# Designing a minibinder for an S-protein homolog from Lamiales

How do rigid helices grip a surface made mostly of loops? This site on an S-protein homolog from Lamiales mixes oily phenylalanines with polar backbone groups and charged side chains, so a binder must cover the former without stranding the latter away from water.

The target: MRYTIVYIPLFLLFTWTNHIRVIAQEKRTCFATYRYEIHVINNLPPKSAPLVIHCASGDDDLGNHTLTYKQDYHWDFCENFVFSTLFFCHFRWGTKEKALEVFNAHWRKRCDDGYCYWEARNDGLYVSTGLNEDIYFKKYVDWQNRKG

The starting binder, 87 residues with three helices: SLEAEARDLYEEVRDILDDSDDDDDDDDDDDDDDDDIEILEEILRRLQRLLQELRVNGSSADNEEKEAQAQERIEQLRSYLRRRRAQ

The two are predicted to dock like this:
């Protein structure tokens, strides 16, 4: 696996550009099936509590991730032949929370281009309805207040 | 190409499994579960043949990854069919 390095003087960028092609991990190639990439973005007010998310599928537990303002946590996977992939995320923001499916292999339209974007906002969770040029978000669900 | 053939098989499986969509009205022309299982078993056999061709044509690191994914797809479908038959 290779890494992209930024903040390099111009003359070093030439050599690093060649290494960037080698260093940056290529996007996963999926044999025969579609590739999906899921994004979770913190668009909560910048001074509020951070967003804590925990996402998992039957095969993968992605762990807890704390997102500050405008951070984008994302992952990708290849769809399988039996439509069995389901990712579930639990979102926590201060006293608010919500748990929901962020990917279901049976969805026909939401991730048609292979990308699903989710955004946490002060009034709920939003999902993308646009494509590459014009990602447009629509409110999907409200927050719930956490119970003890 | 072998990948194009595999994609066609994937789309065929997707069409079969999508017909059991629970969000729409129940279908009027129900497909027989036994017919779906038979079709999926034929697709499994075609995937197995395709994997053999990938192994024979192994010419690059791309083929090794394709073989690994193909083997995973075969096992996923085989496991699904086993569970389906136990119902």
């Amino acid at each position: 696996m290779r890494y992209t390095i930024v903040y390099i003087p111009l003359f070093l960028l030439f050599t690093w550009t060649n290494h960037i092609r080698v260093i940056a991990q290529e996007k996963r190639t999926c044999f025969a099936t579609y590739r999906y990439e899921i994004h979770v973005i913190n668009n909560l007010p910048p001074k509020s509590a951070p967003l804590v998310i925990h996402c998992a599928s039957g095969d993968d537990d992605l762990g807890n991730h704390t997102l500050t303002y405008k951070q984008d946590y994302h992952w990708d996977f290849c769809e399988n032949f039996v439509f069995s992939t389901l990712f579930f995320c639990h979102f926590r923001w201060g006293t608010k929370e919500k748990a929901l499916e962020v990917f279901n292999a049976h969805w026909r339209k939401r991730c048609d281009d292979g990308y699903c974007y989710w955004e946490a906002r002060n009034d709920g969770l939003y999902v993308s309805t646009g494509l590459n040029e014009d990602i447009y978000f629509k409110k999907y669900v409200d927050w719930q207040n956490r119970k003890g | 190409s072998l990948e194009a053939e595999a994609r066609d098989l994937y789309e065929e499986v997707r069409d079969i499994l999508d017909d059991s969509d629970d969000d729409d009205d129940d279908d009027d022309d129900d497909d027989d579960d036994d017919d779906d299982i038979e079709i999926l078993e034929e697709i499994l056999r075609r995937l197995q043949r395709l994997l053999q061709e990938l192994r024979v044509n192994g010419s690059s690191a791309d083929n090794e990854e394709k073989e690994a994914q193909a083997q995973e797809r075969i096992e996923q479908l085989r496991s699904y069919l086993r569970r389906r038959r136990a119902q």

All structures and outcomes here come from computation, not from experiment. Each round applies script-chosen edits to the working design, the best binder so far. Edited positions always belong to the binder.

Round 1. The edits are L to A at position 9 and L to R at position 47. L9 only grazes the target's F81, while L47 rests against it. Computed binding goes down sharply, and no reliable bound structure emerges. A charge beside that oily ring is a plausible cause, though the edits are not tested separately.

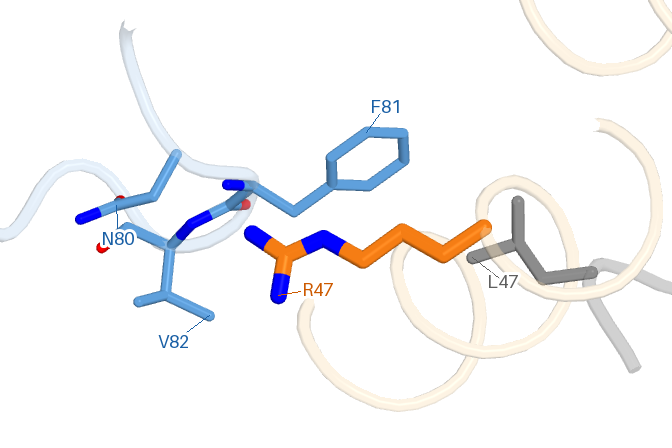
L to R at position 47, overlaid on the earlier pose, with the old side chain gray, the new one orange and target N80, F81 and V82 blue. The close-ups each come from a single predicted structure, whose polar contacts are dashed; only those that persist from model to model count as bonds in the text.

Round 2. E to M at position 3 alters a side chain lying against target F31. The edit is predicted to be neutral and is not kept. Methionine touches the same ring, suggesting that this contact does not need a charge.

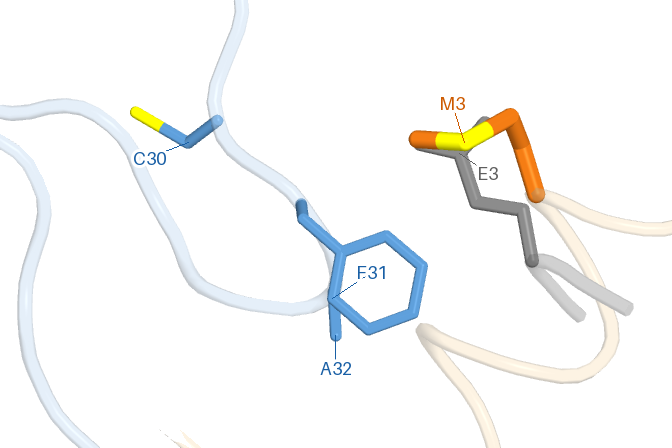
E to M at position 3, with target C30, F31 and A32.

Round 3. L to F at position 9 comes with L to K at position 77. These leucines brush target F81 and V82, respectively. Predicted affinity falls steeply, leaving no dependable model of the complex. Added bulk or charge may upset packing between the binder's helices.

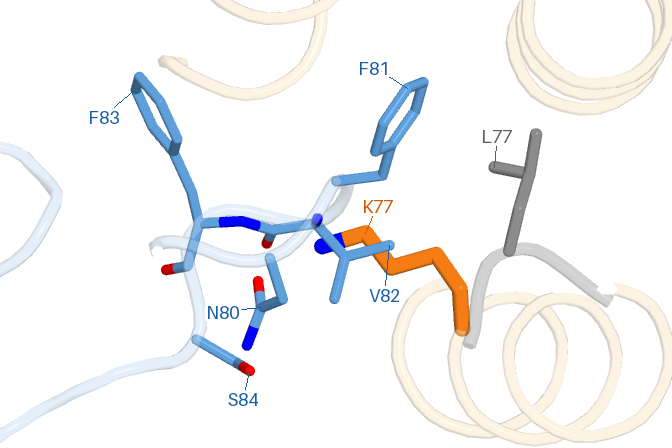
L to K at position 77, overlaid on the earlier pose, with target F81, V82 and F83.

Round 4. Next are R to Y at position 7 and Q to H at position 76. R7 touches target A32 and Y34 and hydrogen-bonds to the A32 backbone; Q76 meets target N80. The pair is predicted to be tolerated, but is not adopted. Both new rings preserve the packing. Several polar links disappear, perhaps offset by a new bond from binder R73 to the target's F31 backbone.

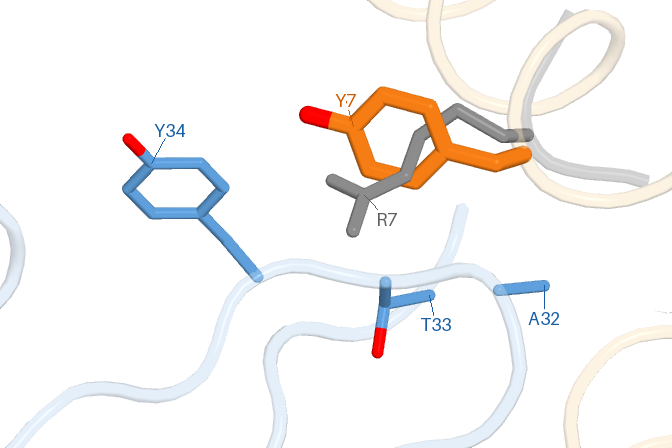
R to Y at position 7, with target A32, T33 and Y34.

Round 5. Y to I at position 10 replaces a ring that touches target A32, T33, Y34 and F81 and hydrogen-bonds to E79. Computed binding goes up, and this becomes the working design. I10 sits against target F81 and F83, and binder I74 now reaches F81. Better oily contact may outweigh the lost hydrogen bonds.

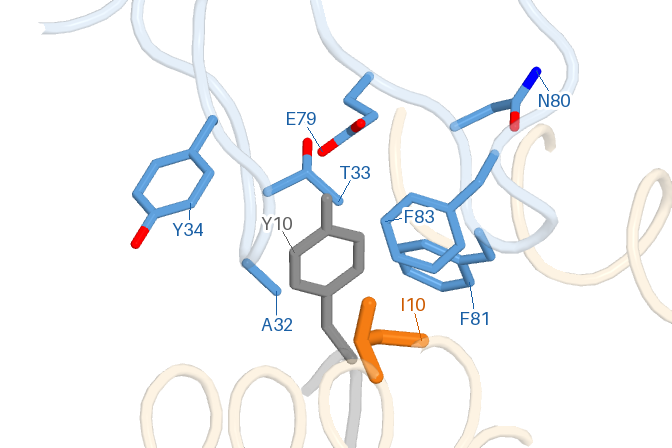
Y to I at position 10, with target Y34, E79, F81 and F83.

Round 6. Three edits arrive together: D to A at position 22, Q to E at position 71 and R to H at position 73. Only R73 has steady target contacts, with N80 and F81. Predicted affinity rises, and all three are carried forward. H73 keeps the same partners and the other two gain none, so the contacts do not explain the improvement.

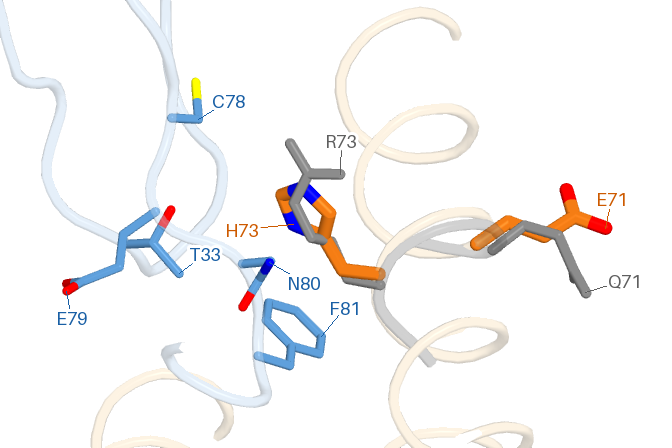
R to H at position 73 and Q to E at position 71, with target N80 and F81.

Round 7. D to S at position 21 accompanies Q to I at position 69. D21 skims target H106; Q69 bonds to the target backbone at T29 and F31 and touches C30 and C78. Computed binding holds about level, and the working design stays. I69 and the binder's E65 and K66 all lean on target T29, possibly compensating for the lost bonds.

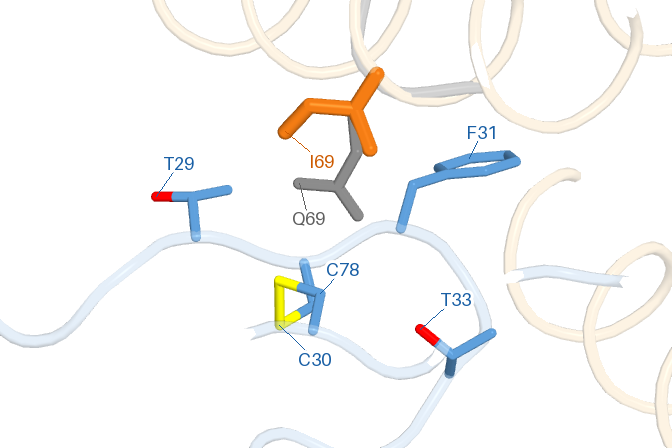
Q to I at position 69, with target T29, C30, F31 and C78.

Round 8. The edit is R to H at position 14. R14 touches target F83 and the like-charged R108, and bonds to the A105 backbone. The change is predicted to be strongly deleterious. H14 retains F83 and bonds to target R110, but binder D18 loses its salt bridge to R108. In this design, arginine's reach may support that polar network.

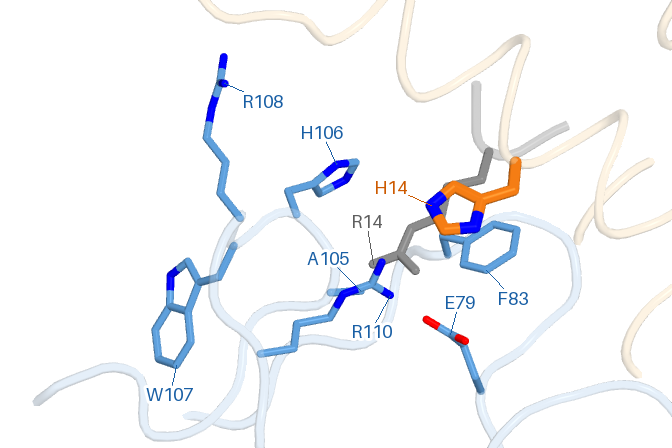
R to H at position 14, with target F83, A105, R108 and R110.

Round 9. This round combines E to Y at position 3, R to I at position 14 and D to Q at position 18. On the target, E3 contacts F31 and A32, R14 contacts F83, A105 and R108, and D18 pairs with R108. Predicted affinity falls a long way, and the binder cannot be placed with confidence. Losing several polar links at once may be responsible.

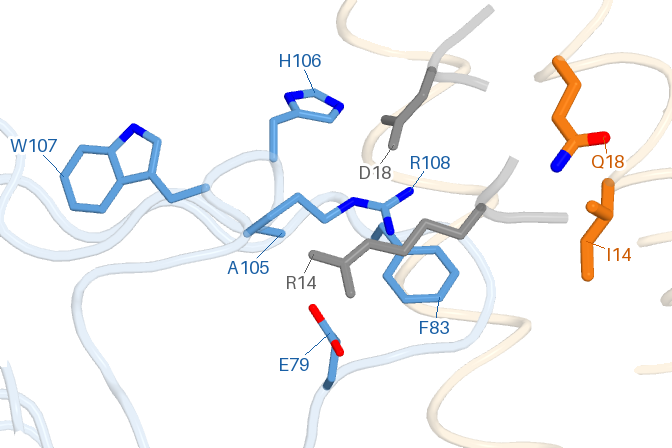
R to I at position 14 and D to Q at position 18, overlaid on the earlier pose, with target F83 and R108.

Round 10. I to T at position 74 changes a residue nestled against target F81. Computed binding goes down heavily, with no trustworthy bound arrangement. Threonine, smaller and more polar, probably covers that ring poorly.

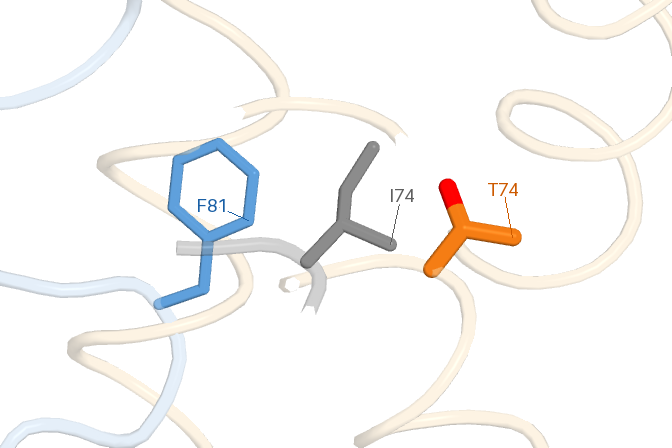
I to T at position 74, overlaid on the earlier pose, with target F81.

Round 11. D to N at position 18 is paired with A to V at position 70. D18 forms the salt bridge to target R108, and A70 touches target F31. Together they are predicted to be very damaging. N18 has no steady partner, V70 still meets F31, and binder I74 leaves F81. Lost charge, crowding or both could be to blame.

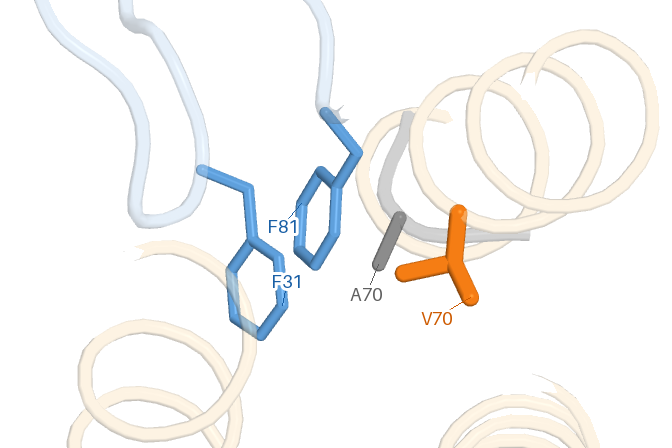
A to V at position 70, with target F31 and F81.

Round 12. The edits are R to G at position 7 and Q to H at position 76, whose partners are target A32 and N80, respectively. Predicted affinity falls sharply. G7 scarcely reaches A32, while H76 keeps N80 and adds a bond to target D59. Since H76 appears in round 4's tolerated pair, suspicion rests on glycine, which lacks a side chain and tends to loosen helices.

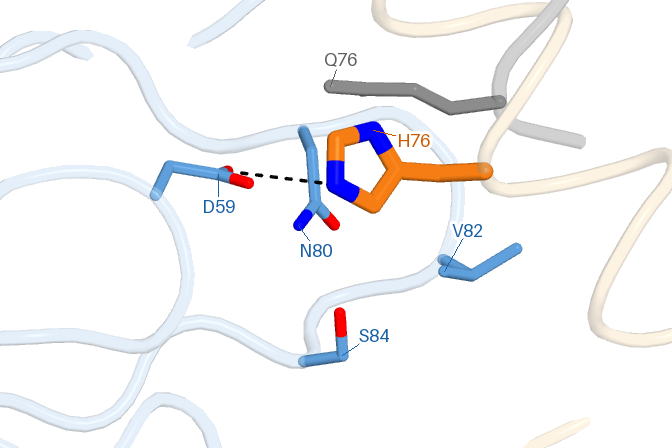
Q to H at position 76, with target D59 and N80.

Round 13. V is the next substitute for the arginine that contacts target F83, A105 and R108: R to V at position 14. Computed binding goes down steeply, and no convincing complex forms. With isoleucine at position 10, a short side chain apparently cannot replace those contacts.

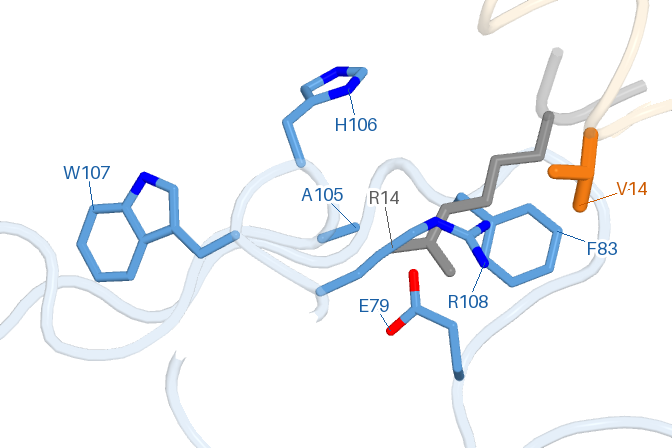
R to V at position 14, with target F83, A105 and R108.

Round 14. R to M at position 7 joins L to M at position 17. The old residues touch target A32 and V82, respectively. The combination is predicted to be highly deleterious. Each methionine keeps its partner, but helices 1 and 2 gain contacts while binder A70, H73 and I74 lose some. The binder may settle less favorably, at the expense of helix 3.

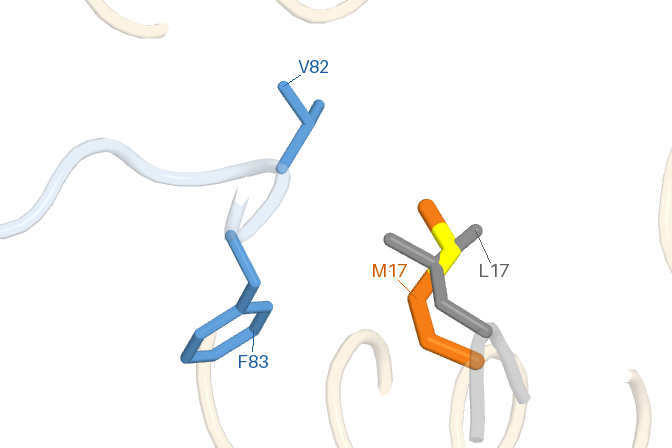
L to M at position 17, with target V82 and F83.

Round 15. I to Y at position 10 comes with R to I at position 14. I10 touches target F81 and F83, and R14 contacts F83, A105 and R108. Predicted affinity rises greatly, and both edits enter the working design. Y10 spans target A32, T33, Y34, F81 and F83 and bonds to E79, while I14 rests on F83. Binder R7 bonds to the A32 and T33 backbone. Given rounds 5 and 9, the edits probably depend on each other: they sit one helical turn apart, and compact isoleucine may give tyrosine room.

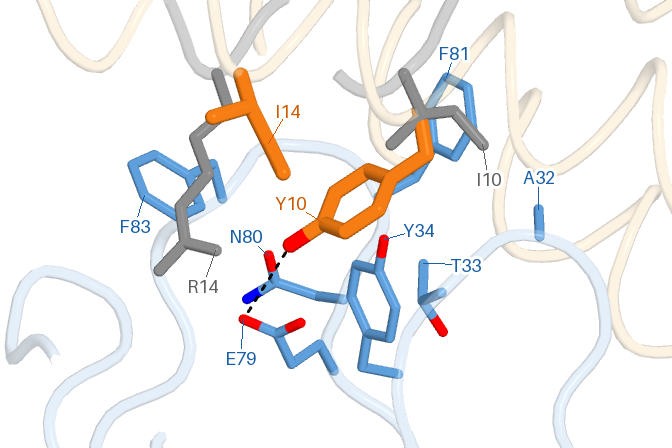
I to Y at position 10 and R to I at position 14, with target Y34, E79, F81 and F83.

Round 16. The edits are R to S at position 7, E to V at position 11 and E to Y at position 65. R7 holds target A32, T33 and Y34, E11 bonds to Y34, and E65 has no steady partner. Computed binding goes down sharply. S7 only grazes A32, V11 loses contact, and Y65 meets target T29. That addition probably cannot repay the lost hydrogen bonds.

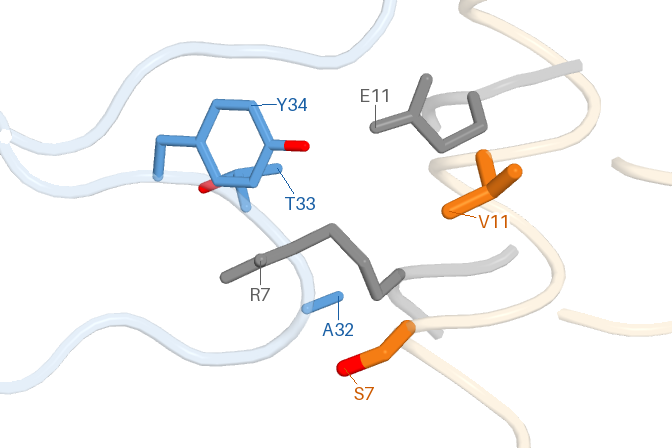
R to S at position 7 and E to V at position 11, with target A32, T33 and Y34.

The best design overall comes from round 15, with predicted binding far stronger than at the start. It carries R to I at position 14, D to A at position 22, Q to E at position 71 and R to H at position 73.

Its sequence: SLEAEARDLYEEVIDILDDSDADDDDDDDDDDDDDDIEILEEILRRLQRLLQELRVNGSSADNEEKEAQAEEHIEQLRSYLRRRRAQ

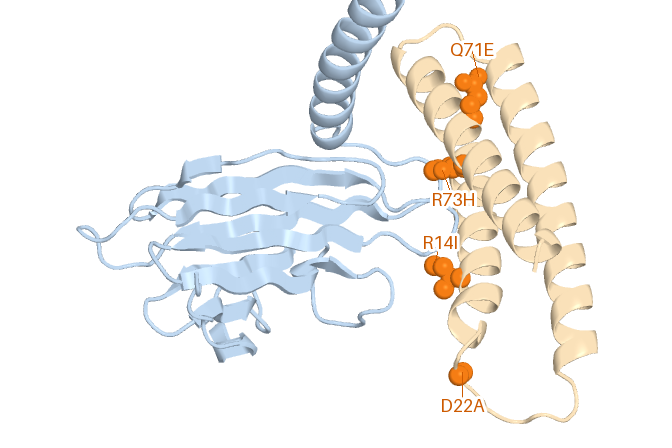
The final complex, target pale blue and binder pale orange, with side chains that differ from the start as orange spheres.

The predictions favor a binder that surrounds the target's loop phenylalanines with mostly nonpolar side chains. Binder A6, L50, L54 and A70 flank F31; V13, I43, L47, H73 and L77 enclose F81; and I14 and L17 cover F83. Tyrosine at position 10 with isoleucine at 14 is the best pairing tried.

Around these patches, the predictions favor hydrogen-bonding side chains: binder R7 and Q69 to the target backbone, Y10 to E79, and E11 to Y34, although Q69 appears replaceable. They argue against shortening R14 while position 10 is isoleucine, and against a small polar residue at 74. With less certainty, because the edits come in groups, they also discourage positive charges at 47 and 77, tiny residues at 7 and removing the charge at 18.